# Reading the interface of a minibinder for a DUF4304 protein

The target is a DUF4304 domain-containing protein from Bacillales: MAERNFKGLIVRHRKSAVFFERETDLSVNGCVSYFSKDKTLYIERGELSNKYTFSVDEFREFVAYMEQIANEAWNNFKPKEADSLGADYADYYDREFDSEGSLWLGKYYISLDGPSQPKTDNPIVRLYKFNKRKFESFIYDLQKTLGGNTR

The starting binder has 66 residues: SRKEQFRRYIAVIEAEVRRAGPDGPPSPGEMAALADRTNAEFARAGLPALSSKKIVALIRRSLLLQ

This is the structural model for those sequences.
Amino acid sequence: MAERNFKGLIVRHRKSAVFFERETDLSVNGCVSYFSKDKTLYIERGELSNKYTFSVDEFREFVAYMEQIANEAWNNFKPKEADSLGADYADYYDREFDSEGSLWLGKYYISLDGPSQPKTDNPIVRLYKFNKRKFESFIYDLQKTLGGNTR
Amino acid sequence: SRKEQFRRYIAVIEAEVRRAGPDGPPSPGEMAALADRTNAEFARAGLPALSSKKIVALIRRSLLLQ
């Protein structure tokens, strides 16, 4: 299983899966952004542990790597716009780990809400697991963001 | 169909984002209120409700890709 680190975002992949992970922040009390059912509090700290901001050049490298590992993880991989809730990368649910995450893309950054708390002294926390359809729509939006020619 | 339903979700989200107006980026409370209004509009359009996390993510994507 191959991996690469982008400013604390650990990207791992194997056949039929891509994972976003990070080291635990047990030594740093960061907050992740999330949305309450009861309209209580959406809190975003300026802490970058779950928000990963890139320069233009870093973003190009990130997108290029995403494209590379997509072709290693899946045959006949082609980015395409999401056309259903199941194909949309915005959130996922992993039944194996009873874990859910959400992901959104901004101008040269990504933001993830993964499991809110590490449970153990495990040094690595999974933030997101992609299947093919979700990764296709994610790369489609990455390419659109990078290819915004009006900048 | 799943594709048509998705298009209807996106259409509602885009309409609610436009209705919220150009008052700059939503605050967390404004985002929560927008998500609730969006779910109410889903119900009026005969669409199943979505989780607040999903709606917020779709709103942010809509703002990004405009």

The site on the target includes an acidic loop from Glu81 to Tyr92, which also holds the hydrophobic Leu85. Alongside lie Glu100, strand residues including Trp104, Leu105 and Asp113, and a helix bearing Asp141. The binder meets this surface mainly with helices 1 and 3.

Every structure and outcome here is a computed picture of the interface, and none is a laboratory measurement. Each candidate is made from the running best, and its mutations carry forward only if it comes out ahead.

## Candidate 1

What does F6R, in binder helix 1, do to predicted affinity?

It raises it, and the candidate becomes the running best. Phe6 lies against target residues Ala82 through Leu85. Arg6 gives up Leu85 but adds a hydrogen bond to the Ala82 backbone and a salt bridge with target Asp88, so a positive side chain probably suits this acidic loop. Binder Lys3 also trades its salt bridge with target Asp83 for a backbone hydrogen bond.

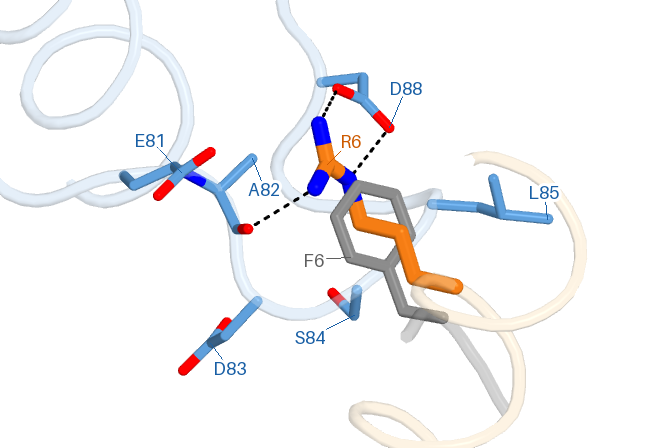
F6R is shown with the old side chain gray, the new one orange and target residues, including Ala82 and Asp88, blue. Dashes in these pictures mark polar contacts in a single prediction; a bond that most other predictions lack is treated as absent in the text.

## Candidate 2

How does L50F, in the binder loop before helix 3, fare?

It comes out far behind in the prediction. Leu50 only grazes target Leu85, yet with Phe50 the model cannot place the binder reliably. So light a contact does not explain the loss, though the ring may disturb the binder's own packing.

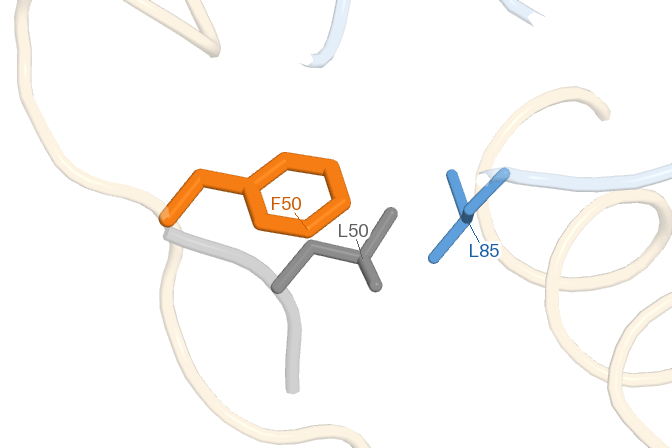
L50F is shown beside target Leu85.

## Candidate 3

Does Q66M, at the binder's C-terminus, matter?

Predicted affinity hardly moves, so Gln66 stays. Neither side chain holds a steady contact with the target, which may leave the more hydrophobic methionine nothing to exploit.

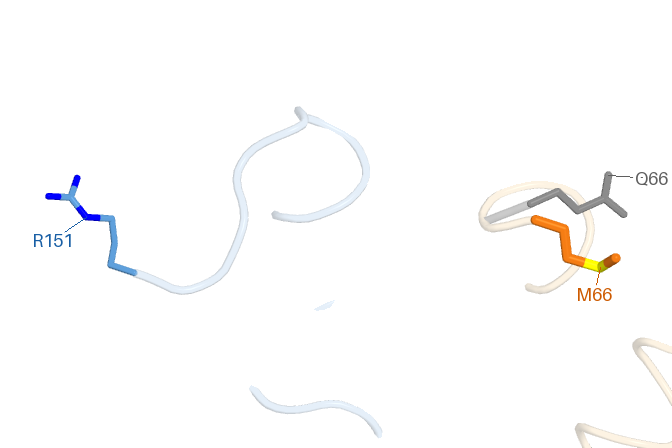
Q66M is shown with target Arg151.

## Candidate 4

What follows from R60H in binder helix 3?

The candidate is about level by the score and is set aside. Arginine and histidine both rest against target Trp104, suggesting that either flat group can cover the indole ring.

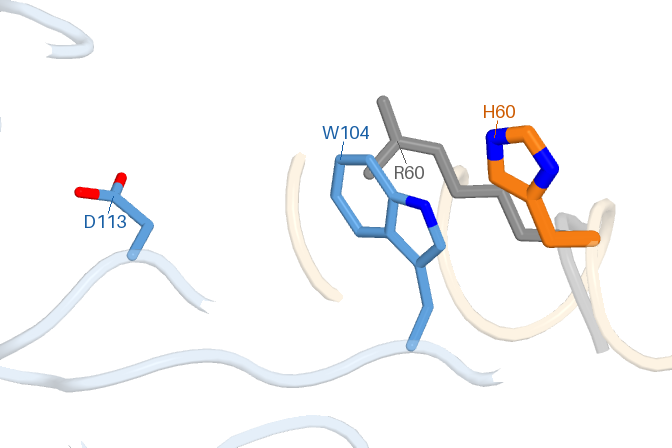
R60H is shown with target Trp104 and Asp113.

## Candidate 5

What happens when D36R reverses a charge in binder helix 2?

Binding is about as likely as before, by the model, and the running best stands. Neither residue engages the target steadily, so the new positive charge has no acidic partner there.

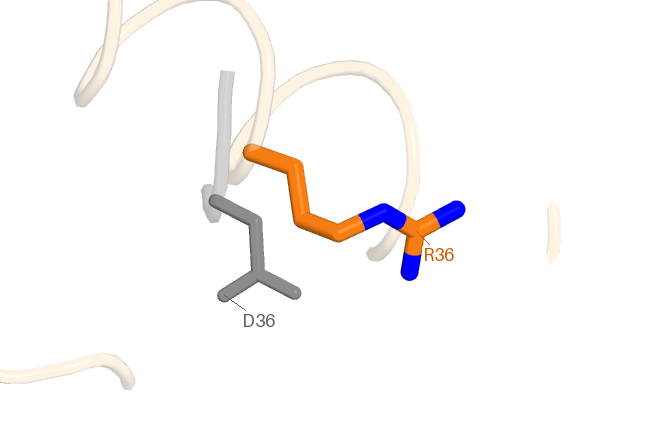
D36R is shown with no target residue close enough to draw.

## Candidate 6

How does the prediction respond to Y9G in binder helix 1?

Predicted affinity is far lower. Tyr9 leans on target Leu85, whereas the glycine variant has no dependable binding position. Glycine removes the ring and tends to loosen helices, and either effect could be responsible.

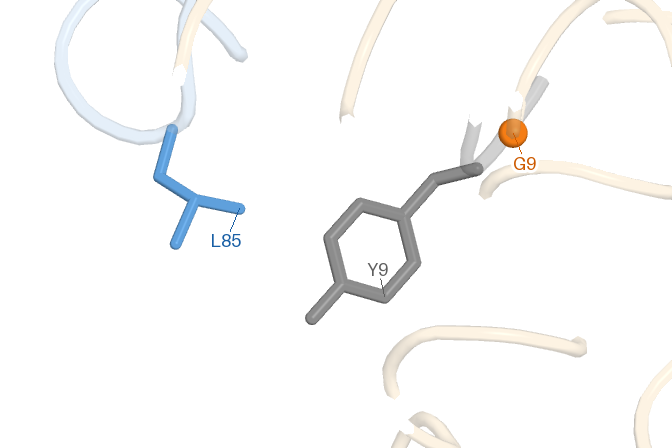
Y9G is shown next to target Leu85.

## Candidate 7

Where does D36R+N39Q+R60H land?

It comes out ahead in the prediction, and all three mutations join the running best. Binder positions 36 and 39 still have no steady target contact. His60 keeps the contact with target Trp104, which binder Val56 now touches too, and fuller coverage of that ring may help. D36R and R60H each change little alone, and N39Q is untested alone, so the gain could come from Gln39 or from the combination.

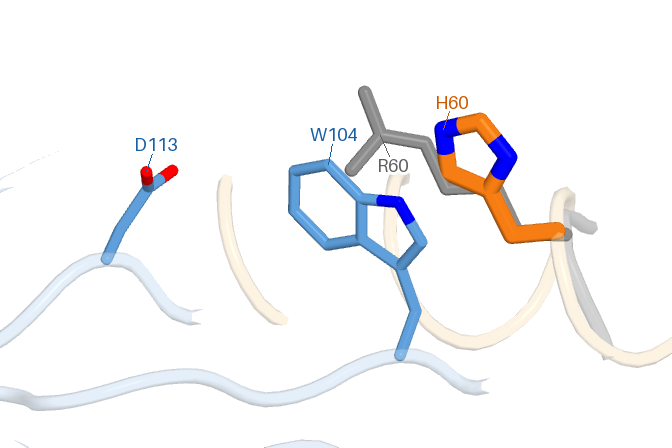
R60H is shown near target Trp104 and Asp113.

## Candidate 8

What comes of placing a charge in the binder loop with L50K?

This candidate is much less likely to bind, by the model. Leu50 brushes target Leu85, while Lys50 leaves the complex uncertain. Since phenylalanine does the same, leucine's shape and hydrophobicity may both support the binder's fold.

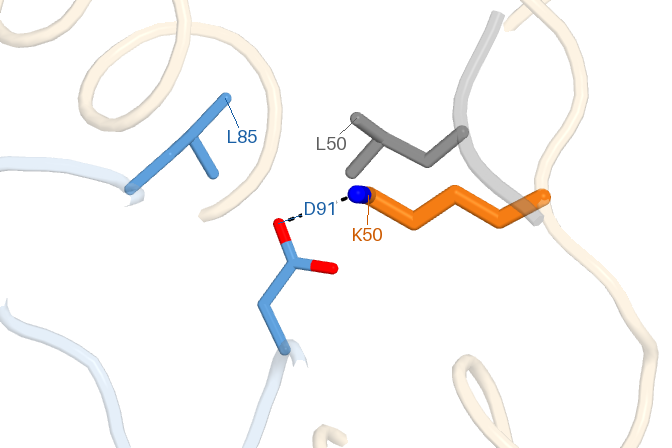
L50K is shown with target Leu85 and Asp91.

## Candidate 9

How does R6Q+L58W+R61Y compare with the running best?

It is far inferior by the score, with no trustworthy placement. In the running best, Arg6 pairs with target Asp88, Leu58 touches target Ala90, and Arg61 pairs with target Glu81 and Asp141. Lost charge and added bulk are both plausible causes, and they cannot be separated here.

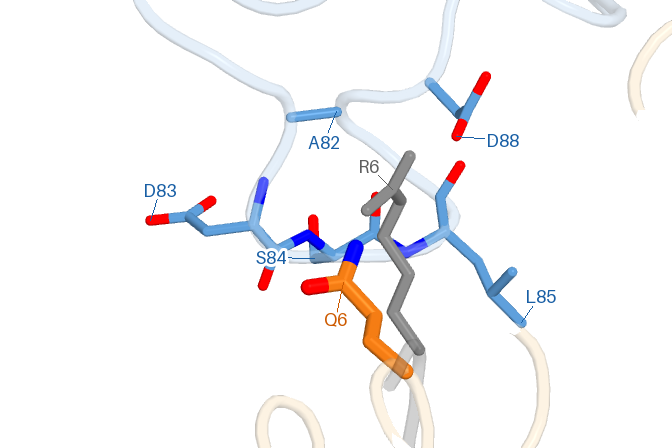
R6Q is laid onto the earlier design's pose, near target Ala82 and Asp88.

## Candidate 10

What is the effect of L64Q, late in binder helix 3?

Predicted affinity drops steeply. Leu64 sits against target Leu105, Gly106 and Lys107, and with Gln64 the model settles on no clear arrangement. This patch appears to prefer a hydrophobic partner to a polar amide.

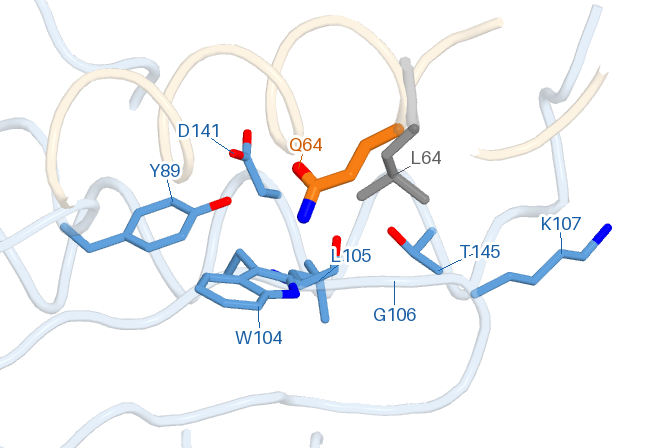
L64Q is laid onto the earlier design's pose, near target Leu105, Gly106 and Lys107.

## Candidate 11

How does L58R, in binder helix 3, turn out?

It falls far behind in the prediction. Leu58's contact with target Ala90 gives way to a salt bridge between Arg58 and target Asp88. Meanwhile, binder Lys3, Lys53 and Lys54 lose hydrogen bonds to the target backbone at Asp83, Glu100 and Leu85, respectively. The new charge pair apparently cannot repay the disrupted fit.

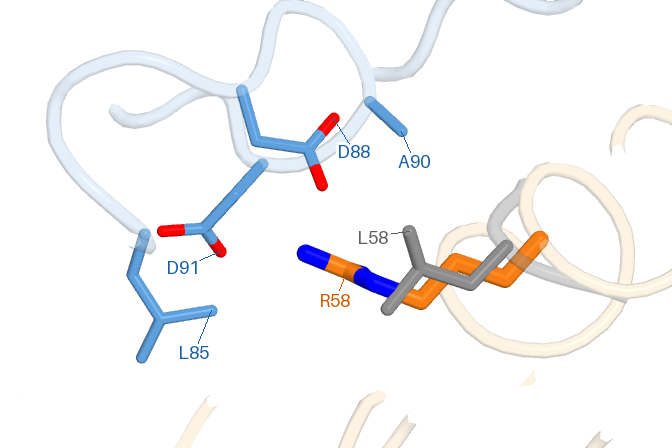
L58R is shown with target Leu85, Asp88, Ala90 and Asp91.

## Candidate 12

What does the model make of R6F+P22F+H60R?

It rates binding as much less likely. Phe6 still touches the acidic loop but lacks arginine's bonds to target Ala82 and Asp88. Arg60 keeps the contact with target Trp104 while binder Val56 loses it, and binder position 22 has no steady contact either way. Candidate 1 suggests that R6F contributes, although the other mutations may share the cost.

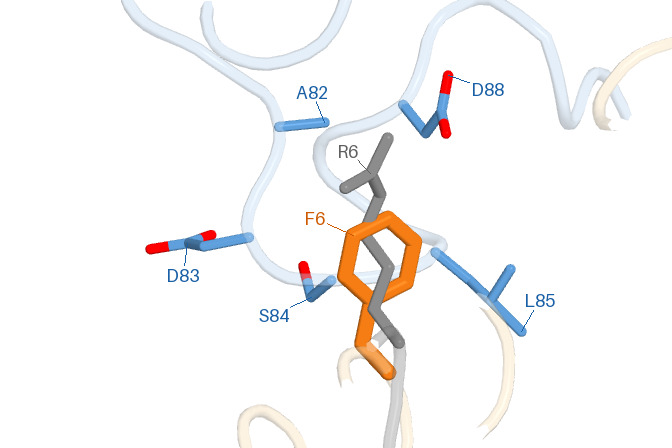
R6F is shown against target Ala82 through Leu85 and Asp88.

## Candidate 13

What results from R6D+L64K+Q66D?

Predicted affinity is far lower, and the binder's placement is unresolved. Asp6 would put a negative charge where arginine pairs with target Asp88, and Lys64 would put a charge where leucine covers target Leu105. Both are plausible liabilities, but neither is isolated. Binder Gln66 has no steady contact to lose.

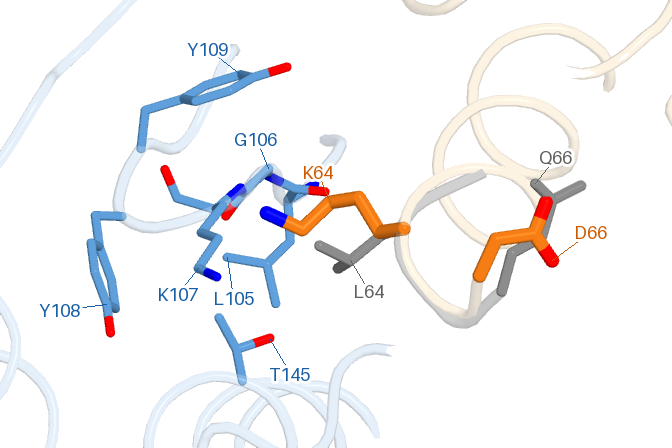
L64K+Q66D is laid onto the earlier design's pose, near target Leu105 through Tyr109 and Thr145.

## Candidate 14

How does K54T, in binder helix 3, affect the design?

It is far superior by the score and becomes the running best. Lys54 forms a salt bridge with target Asp91 and a hydrogen bond to the backbone of target Leu85. Thr54 gives up both and hydrogen-bonds to Asp91 instead. Binder Ser51 gains contact with target Glu100, and binder Lys53 with target Gly101 and Asp113, while binder Arg2 no longer lies near the like-charged target Arg133. The shorter side chain may let this end of the helix seat more closely.

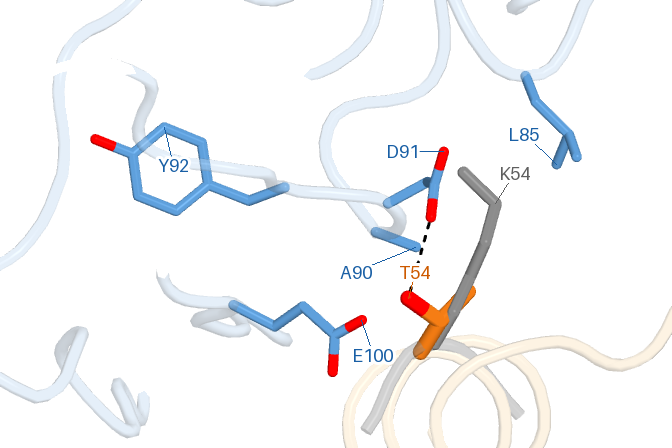
K54T is shown with target Leu85, Asp91 and Glu100.

## Candidate 15

Does R2M, near the binder's N-terminus, shift the prediction?

It finishes roughly even, so Arg2 remains. Both side chains merely skim target Asp83 and Ser84, which fits a peripheral position.

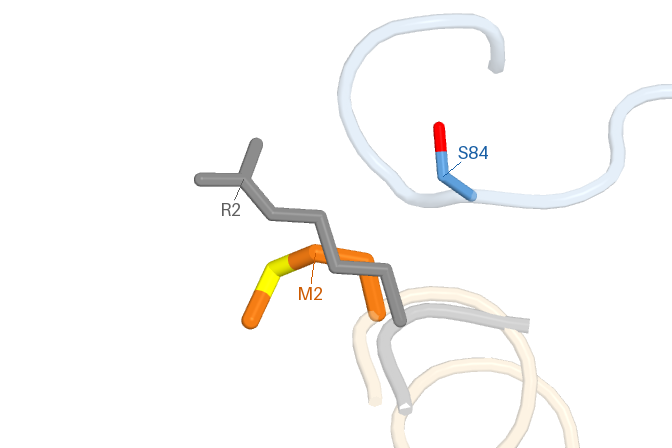
R2M is shown beside target Ser84.

## Candidate 16

What happens with R6K in binder helix 1?

Predicted affinity is essentially unchanged, and Arg6 is retained. Lys6 preserves both the hydrogen bond to the target's Ala82 backbone and the salt bridge with Asp88. A long, positive hydrogen-bond donor seems to be what counts here.

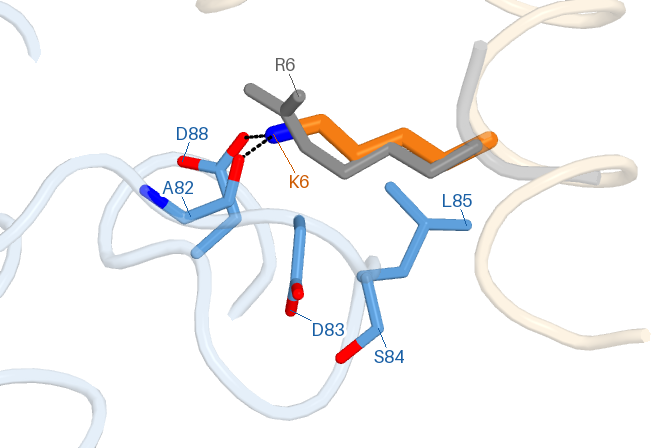
R6K is shown against target Ala82 through Leu85 and Asp88.

## Candidate 17

How does Y9G+K53L+L58R fare?

It comes out far behind in the prediction, with no reliable complex. Leucine cannot reproduce Lys53's salt bridge with target Asp113 or its hydrogen bonds to the target backbone at Glu100 and Gly114. However, Y9G and L58R, which replace the partners of target Leu85 and Ala90, are each very costly alone, so the effect of K53L is unknown.

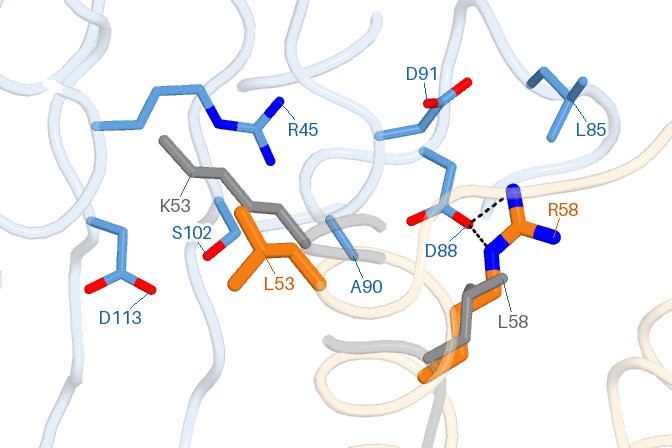
K53L+L58R is shown with target residues including Asp88, Ala90 and Asp113.

## What this target wants from a binder

The overall best is candidate 14, which carries F6R+D36R+N39Q+K54T+R60H and has a confidently modelled interface and far higher predicted affinity than the start.

Its sequence is: SRKEQRRRYIAVIEAEVRRAGPDGPPSPGEMAALARRTQAEFARAGLPALSSKTIVALIHRSLLLQ

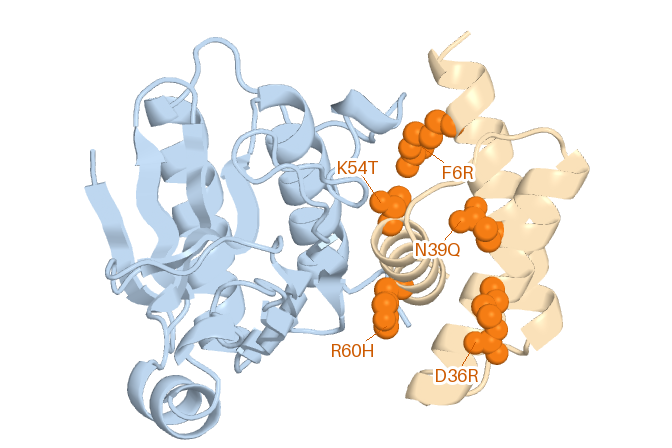
The final complex is shown with the target pale blue, the binder pale orange and the side chains that differ from the start as orange spheres.

Along the target's acidic loop, the predictions favor arginine or lysine at binder position 6 for Ala82 and Asp88, and the short, polar threonine at 54 for Asp91. They also favor keeping binder Tyr9 against target Leu85, Leu58 against target Ala90 and Leu64 against target Leu105, along with Leu50 despite its slight contact.

In the best model, binder Val56 and His60 cover target Trp104, with His60 also hydrogen-bonding to it. Binder Lys53 pairs with target Asp113, and binder Arg61 with target Glu81 and Asp141, although neither is tested alone. Single mutations at binder positions 2, 36 and 66 make little predicted difference.

The predictions argue against glycine at 9, phenylalanine or lysine at 50, arginine at 58 and glutamine at 64. Even at this acidic site, they favor positive charge only where it reaches a partner without displacing hydrophobic packing.